Side-chain replacements in a minibinder against an ActC domain protein

The target is an ActC domain protein from Alphaproteobacteria.

Target sequence: MDLNYRRLGTQDVAAWRALMLEGTRDFPLGFLQSAAEVQALSGERCREILGYGALRGVFRQDALLGLCGYRPQMFARMAHRVELGPFYVTRKAQGTGVADRMMAGAIAEARSEGRSLVELYVDAENHRAIAFYQRHGFRLLARLPDCVRIDGGARVDLFYRLDLSPRDGA

Starting binder sequence: EVAMDIARDYTLLSLLFLGREDGNNIFEIRIERKDGRVFTATAAVDPGGEVVRVEFSDAEPDEELIQVVKYVIYNAYYR

The predicted pose of the binder on its target:
Amino acid sequence: MDLNYRRLGTQDVAAWRALMLEGTRDFPLGFLQSAAEVQALSGERCREILGYGALRGVFRQDALLGLCGYRPQMFARMAHRVELGPFYVTRKAQGTGVADRMMAGAIAEARSEGRSLVELYVDAENHRAIAFYQRHGFRLLARLPDCVRIDGGARVDLFYRLDLSPRDGA
Amino acid sequence: EVAMDIARDYTLLSLLFLGREDGNNIFEIRIERKDGRVFTATAAVDPGGEVVRVEFSDAEPDEELIQVVKYVIYNAYYR
């Protein structure tokens, strides 16, 4: 029952890779990487990627149910910003609150680090994800035509931002 | 504990594309560690986005600095 949000480490390679393969195969619009690119990752490369500490997961006990990239911007003038992505919940756990827990964890982490902006990209046809981000207060900042290509077809990416700053209510 | 928090411990000062060499993209990376020390590295990145070589201009490489440079490239290549 309890959902645990935590950083993924090298001990999580198998679960992370399996979930990435599921997501890229079943929901390719949610990922910049293709299923073939994920399949080609060696175990050593997977451990290296997880060793960067830029990935988060939501677990029920030992089962990884959701994954999210969490990457604060590294230039000093951009240090208030953190980018999320990919953001994926396993099919069998969709609609059960896992995505909400993962987003709450990422937002709480960003606040604890003094970040004021949470940002992400989402394919314009990914209507479920867009609705989810809007419910969490993300606002559309930009439409990016021909930003991503899948099978030679141009895709439109949307750039969304959540402002964590306490501001006067409008 | 062993998990490094690169964005907390390092600041990126520059990331410059220098050109291509032997099928690899060549970058210069400058980073500042939280103690104020600055490091300059050259990274060779293969067509798949994997760093295949890192060289530091004024320091012997250690695993942490190499991992930071690799993360900078990973972050630039993936979202």

Every structure and outcome here comes from a computational prediction of the interface, and none has been confirmed by experiment.

The first design makes the replacements M4E, L12M, E50W and Y78Q in the starting binder, and the modelled interaction gets much weaker. In the starting complex, binder M4 in the first helix grazes target R7, Y52 and G53, while binder L12 in the first strand shares a backbone hydrogen bond with target M74 and lies against M74 and F75. In the binder's loops, E50 sits near the like charge of target E48, and Y78 rests on target Q33. The variant cannot be placed reliably, so no single replacement can be blamed. The start remains the running best.

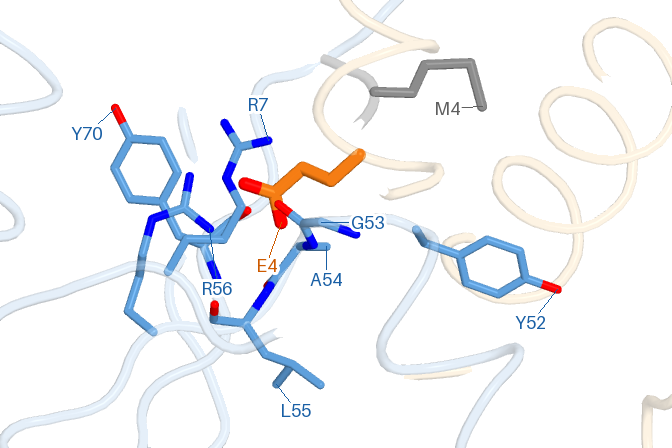
Binder M4E among target R7, Y52, G53, R56 and Y70, with the old side chain gray, the new one orange and target residues blue. Each close-up shows one of several predicted models, with close polar atoms joined by dashes; a bond that most other predictions lack is treated as absent in the text.

With A3Q and A7G, both in the first helix, the next design comes out behind in the prediction. Binder position 3 only brushes target R7 with either side chain. Binder A7 rests on target P72, whereas glycine, lacking the methyl group, hardly reaches P72 or M74. Binder R8 gains a salt bridge to target E113, but binder Q67 loses a hydrogen bond to the backbone of target G51. Reduced packing and glycine's tendency to loosen helices may both contribute.

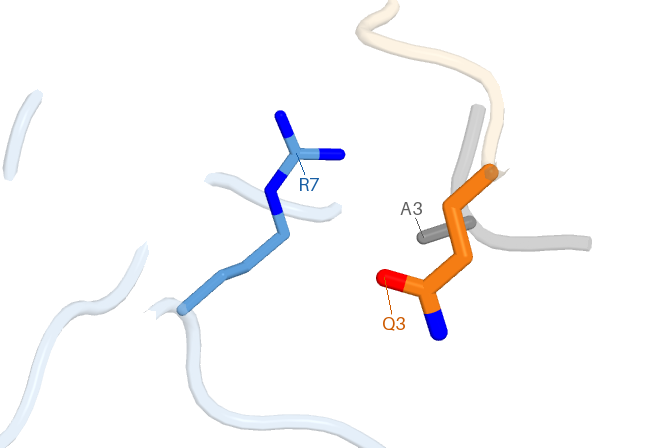
Binder A3Q beside target R7.

K70M and Y71V, in the second helix, are together predicted to be strongly deleterious. Binder K70 forms a salt bridge with target E48 and leans on target Y52, and the ring of binder Y71 covers target Y52, A54 and M74. The variant has no dependable pose, but methionine cannot pair with a charge and valine is much shorter than tyrosine, so either could plausibly undermine this patch.

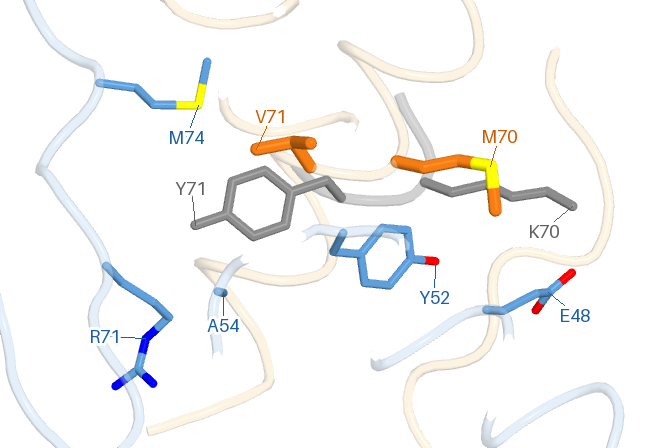
Binder K70M and Y71V with target E48, Y52, A54, R71 and M74.

The next design combines M4Q and S14V, and predicted affinity is higher. Where methionine made only glancing contact, binder Q4 hydrogen bonds to target R7, R56 and the backbone of Y70, lies against G53, and shares a backbone hydrogen bond with Y52. Binder V2 and A3 settle onto target G53 and Y52, although binder I6 and A7 lose their packing. Position 14, in the first strand, only skims target F75 before and after. The glutamine amide, which both donates and accepts hydrogen bonds, is the likelier cause, though it is not tested alone. Both replacements enter the running best.

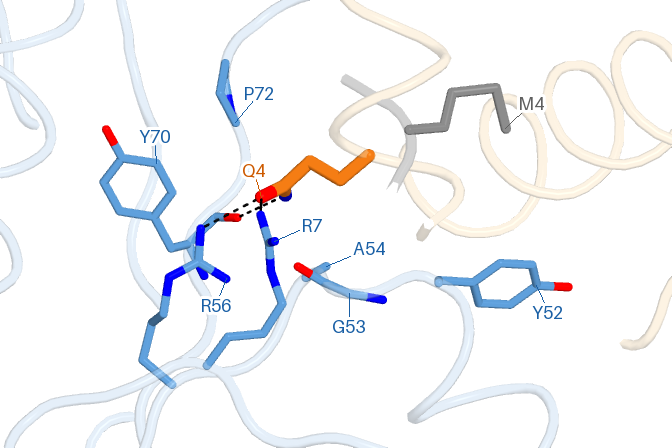
Binder M4Q with target R7, Y52, G53, R56 and Y70.

L12Q with Y78D is far inferior by the score, and its placement is uncertain. Binder L12 had covered target M74 and F75, a nonpolar patch that probably suits leucine better than a polar amide. Aspartate at binder position 78 also substitutes a charge for the ring that touched target Q33. The two effects cannot be separated.

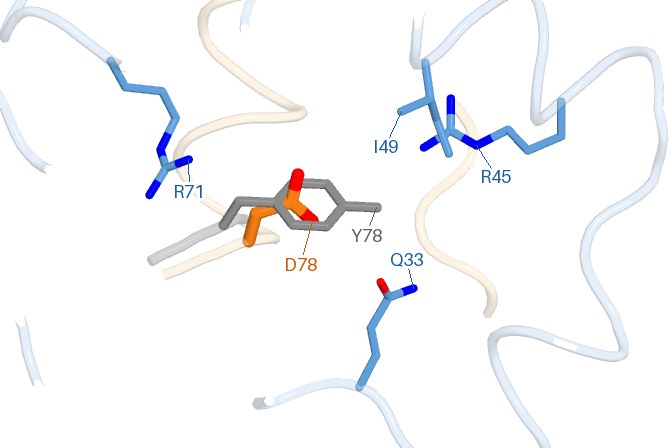
Binder Y78D with target Q33, R45, I49 and R71.

A design carrying A3Y, T11W, Y71F and N75D comes out far behind in the prediction. Binder Y3 shifts its backbone hydrogen bond from target Y52 to G51, and binder W11 extends the first strand's contact from target A76 to F75 and A79 as well. Binder F71 still covers target Y52 and M74, and binder D75 turns a packing contact with target R71 into a salt bridge. Binder Q4 loses its hydrogen bond to target R7, but the contacts do not explain so large a drop.

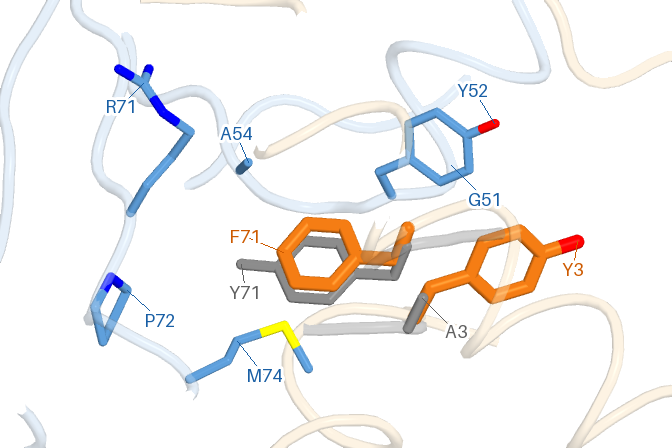
Binder Y71F and A3Y with target G51, Y52, A54, R71, P72 and M74.

After A3R and R79F, predicted affinity is much lower. In the running best, the small binder A3 fits against target Y52, and the terminal binder R79 lies on target L32 and Y121 while pairing with D157. No trustworthy pose emerges for the variant. Phenylalanine cannot keep that salt bridge, and arginine at position 3 might be repelled by nearby target R7.

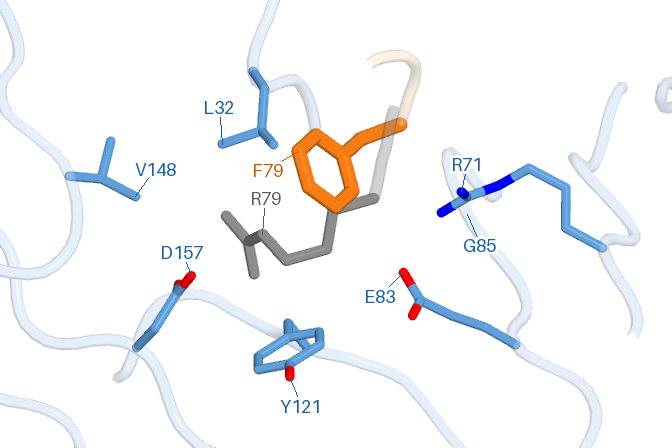
Binder R79F with target L32, R71, E83, Y121 and D157.

The combination of R8S, T11R, L12F and Y78R makes the modelled interaction much weaker. It removes the charge through which binder R8, in the first helix, pairs with target E113, and alters the side chains resting on target A76, M74, F75 and Q33. The new contacts cannot be read with confidence, so the cause stays open.

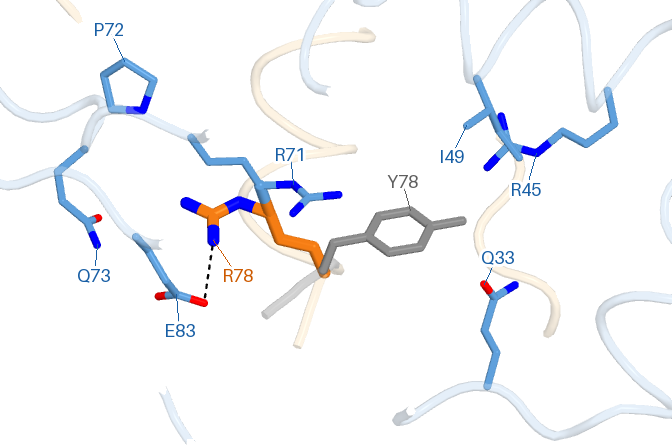
Binder Y78R with target Q33, R45, I49, R71 and E83.

A3E, R8Y, L13V and E50H give a design that is far inferior by the score. Binder Y8 finds no lasting partner in place of the salt bridge to target E113. The backbone of binder E3 bonds to target R7 instead of Y52, and binder Q4 loses its hydrogen bonds to both. Binder position 13 still only grazes target F75. Binder H50 stays on target R45 and removes a like charge near target E48, but any benefit seems outweighed by disruption of the first helix's contacts.

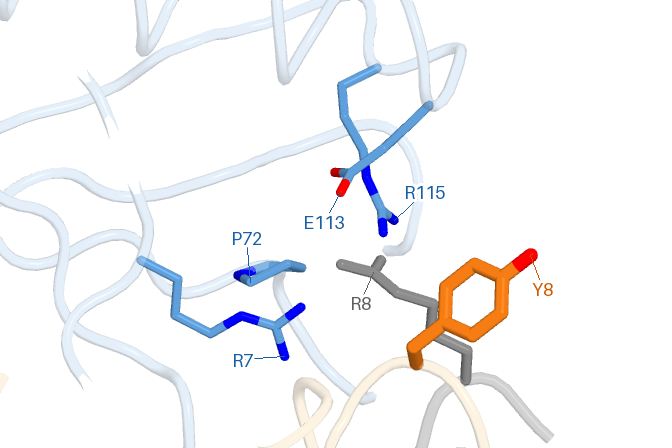
Binder R8Y with target R7, P72, E113 and R115.

Pairing R8L with L12F is predicted to be deleterious. Binder L8 gives up the salt bridge to target E113 and merely brushes R115. Binder F12 still covers target M74 and F75, but its backbone hydrogen bond to M74 is gone. The bulkier ring may hold the strand out of position even though it is suitably nonpolar.

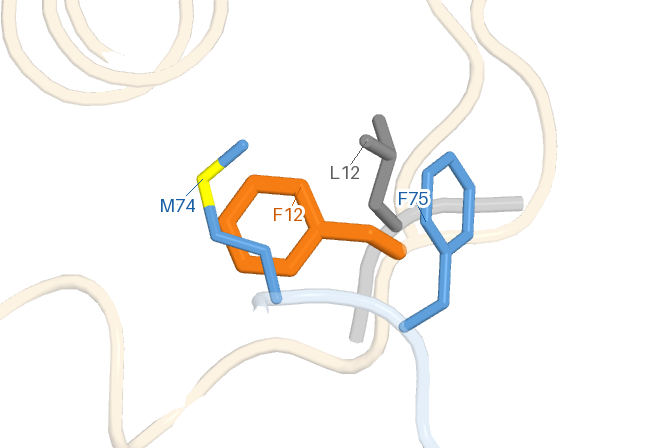
Binder L12F beside target M74 and F75.

With Q4E and L12M, the modelled interaction gets weaker. Binder M12 preserves leucine's packing and backbone hydrogen bond. Binder E4, however, loses glutamine's hydrogen bond network, and binder V2 and A3 leave target G53 and Y52 as binder I6 takes over at Y52. Charged glutamate resembles glutamine in shape but cannot donate a side-chain hydrogen bond, which suggests that this site needs a donor despite its arginines.

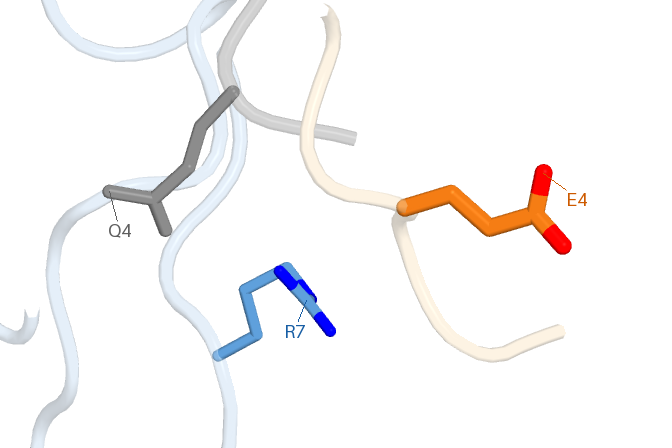
Binder Q4E beside target R7.

The design with R8A, D22N, T40E and Y71R comes out behind in the prediction. Binder positions 22, in a loop, and 40, in the third strand, have no persistent target contact before or after. Binder A8 cannot pair with target E113. Binder R71 lies against target Y52 and A54 and hydrogen bonds to the Y52 backbone, but no longer covers M74. Binder V2 and A3 also lose their packing. Any of these losses could matter.

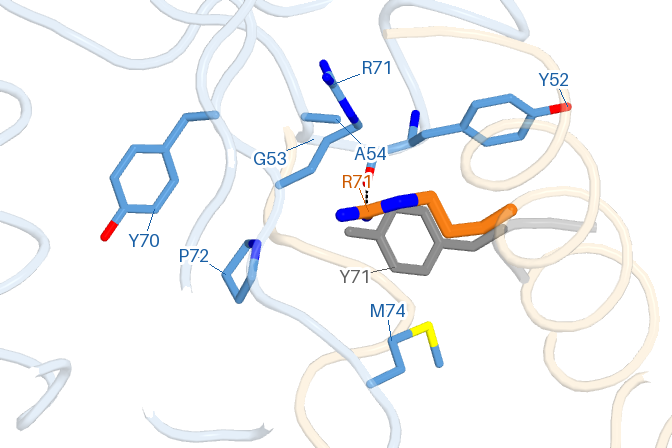
Binder Y71R with target Y52, G53, A54, P72 and M74.

Q4M, D5T, L13H and K70L together are predicted to be strongly deleterious. They remove the amide of binder Q4 and the charges that link binder D5 to target R7 and binder K70 to target E48, while binder L13 had little contact to lose. The pose is unreliable, but losing these polar anchors at once is a reasonable explanation. The running best still carries only M4Q and S14V.

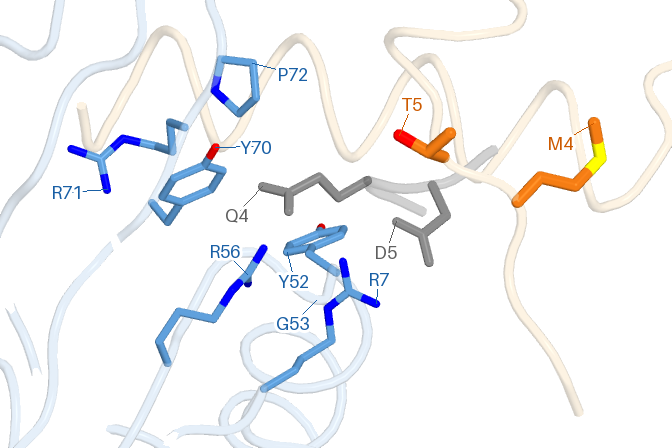
Binder Q4M and D5T with target R7, Y52, G53, R56 and Y70.

With N24L and Y78S, the modelled interaction gets much stronger. Binder position 24, in the second strand, makes no stable target contact as either residue. At binder position 78, tyrosine rested on target Q33, whereas serine sits against target R71. A small, uncharged side chain may let the tail fit more closely, and leucine may help the binder's own fold, but neither replacement is isolated and the contacts hardly explain the size of the gain. This design becomes the running best.

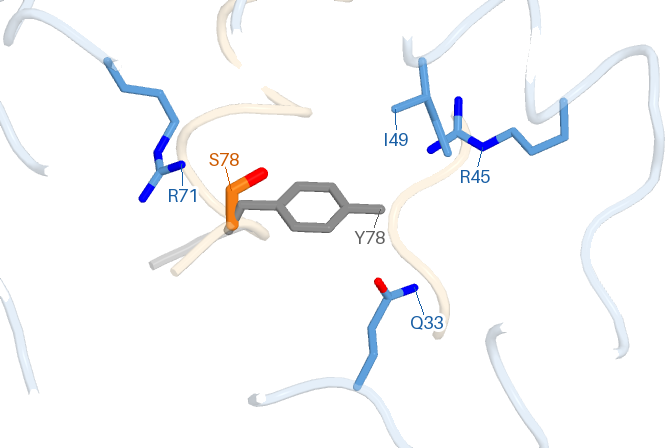
Binder Y78S with target Q33, R45, I49 and R71.

Adding V2T, F27Y, D62T and L65S gives a design that is superior by the score. Binder T2, just before the first helix, keeps valine's packing against target R7 and G53 and adds a hydrogen bond to R7, while binder Q4 loses its own to that residue. Threonine offers valine's branched shape with a hydroxyl, which plausibly suits an arginine neighbor. Binder positions 27, 62 and 65 make no sustained target contact, though indirect effects are possible. All four replacements are kept.

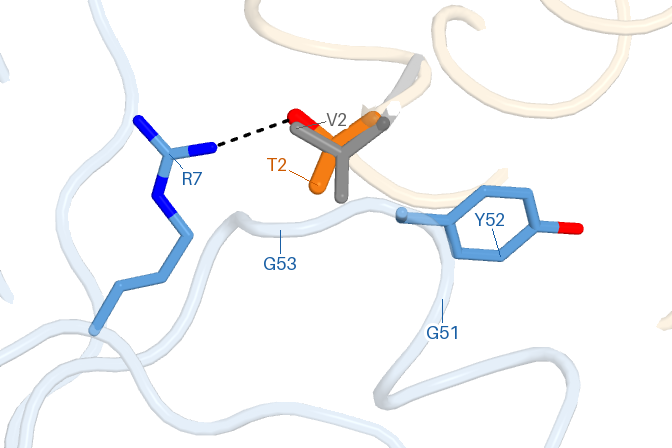
Binder V2T with target R7, G51, Y52 and G53.

This design is the overall best, carrying V2T, M4Q, S14V, N24L, F27Y, D62T, L65S and Y78S. It comes out far ahead of the start in the prediction, and its interface is modelled with confidence.

Final binder sequence: ETAQDIARDYTLLVLLFLGREDGLNIYEIRIERKDGRVFTATAAVDPGGEVVRVEFSDAEPTEESIQVVKYVIYNAYSR

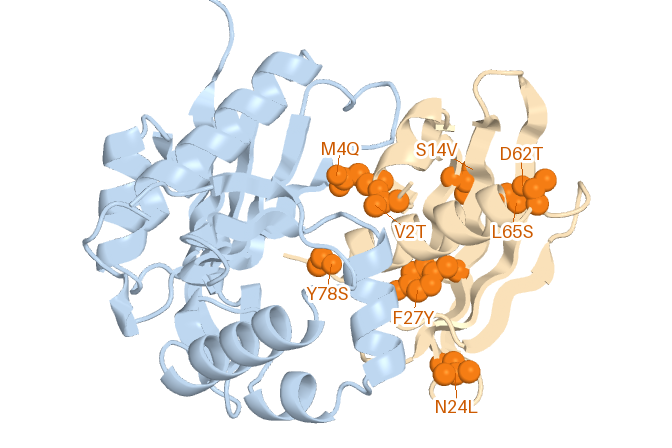
The whole final complex, with the target pale blue, the binder pale orange and side chains that differ from the start as orange spheres.

The predictions favor a binder whose N-terminal segment fits closely against target R7, Y52, G53 and R56, with threonine at position 2, a small alanine at 3 and a hydrogen-bonding glutamine at 4. Nonpolar packing comes from binder L12 on target M74 and F75, with its backbone hydrogen bond intact, and from binder Y71, V72 and Y74 across target I49, Y52 and M74. Around these, binder D5, R8, K70 and R79 pair with target R7, E113, E48 and D157, respectively, and the best designs place a small serine at binder position 78 against target R71.

The predictions disfavor designs that remove those salt bridges, enlarge binder position 3, put glutamate at 4 or glycine at 7, or replace binder L12 or Y71. Added bulk and extra contacts do not by themselves raise predicted affinity. Because every design changes several residues, each preference at a single position remains an inference.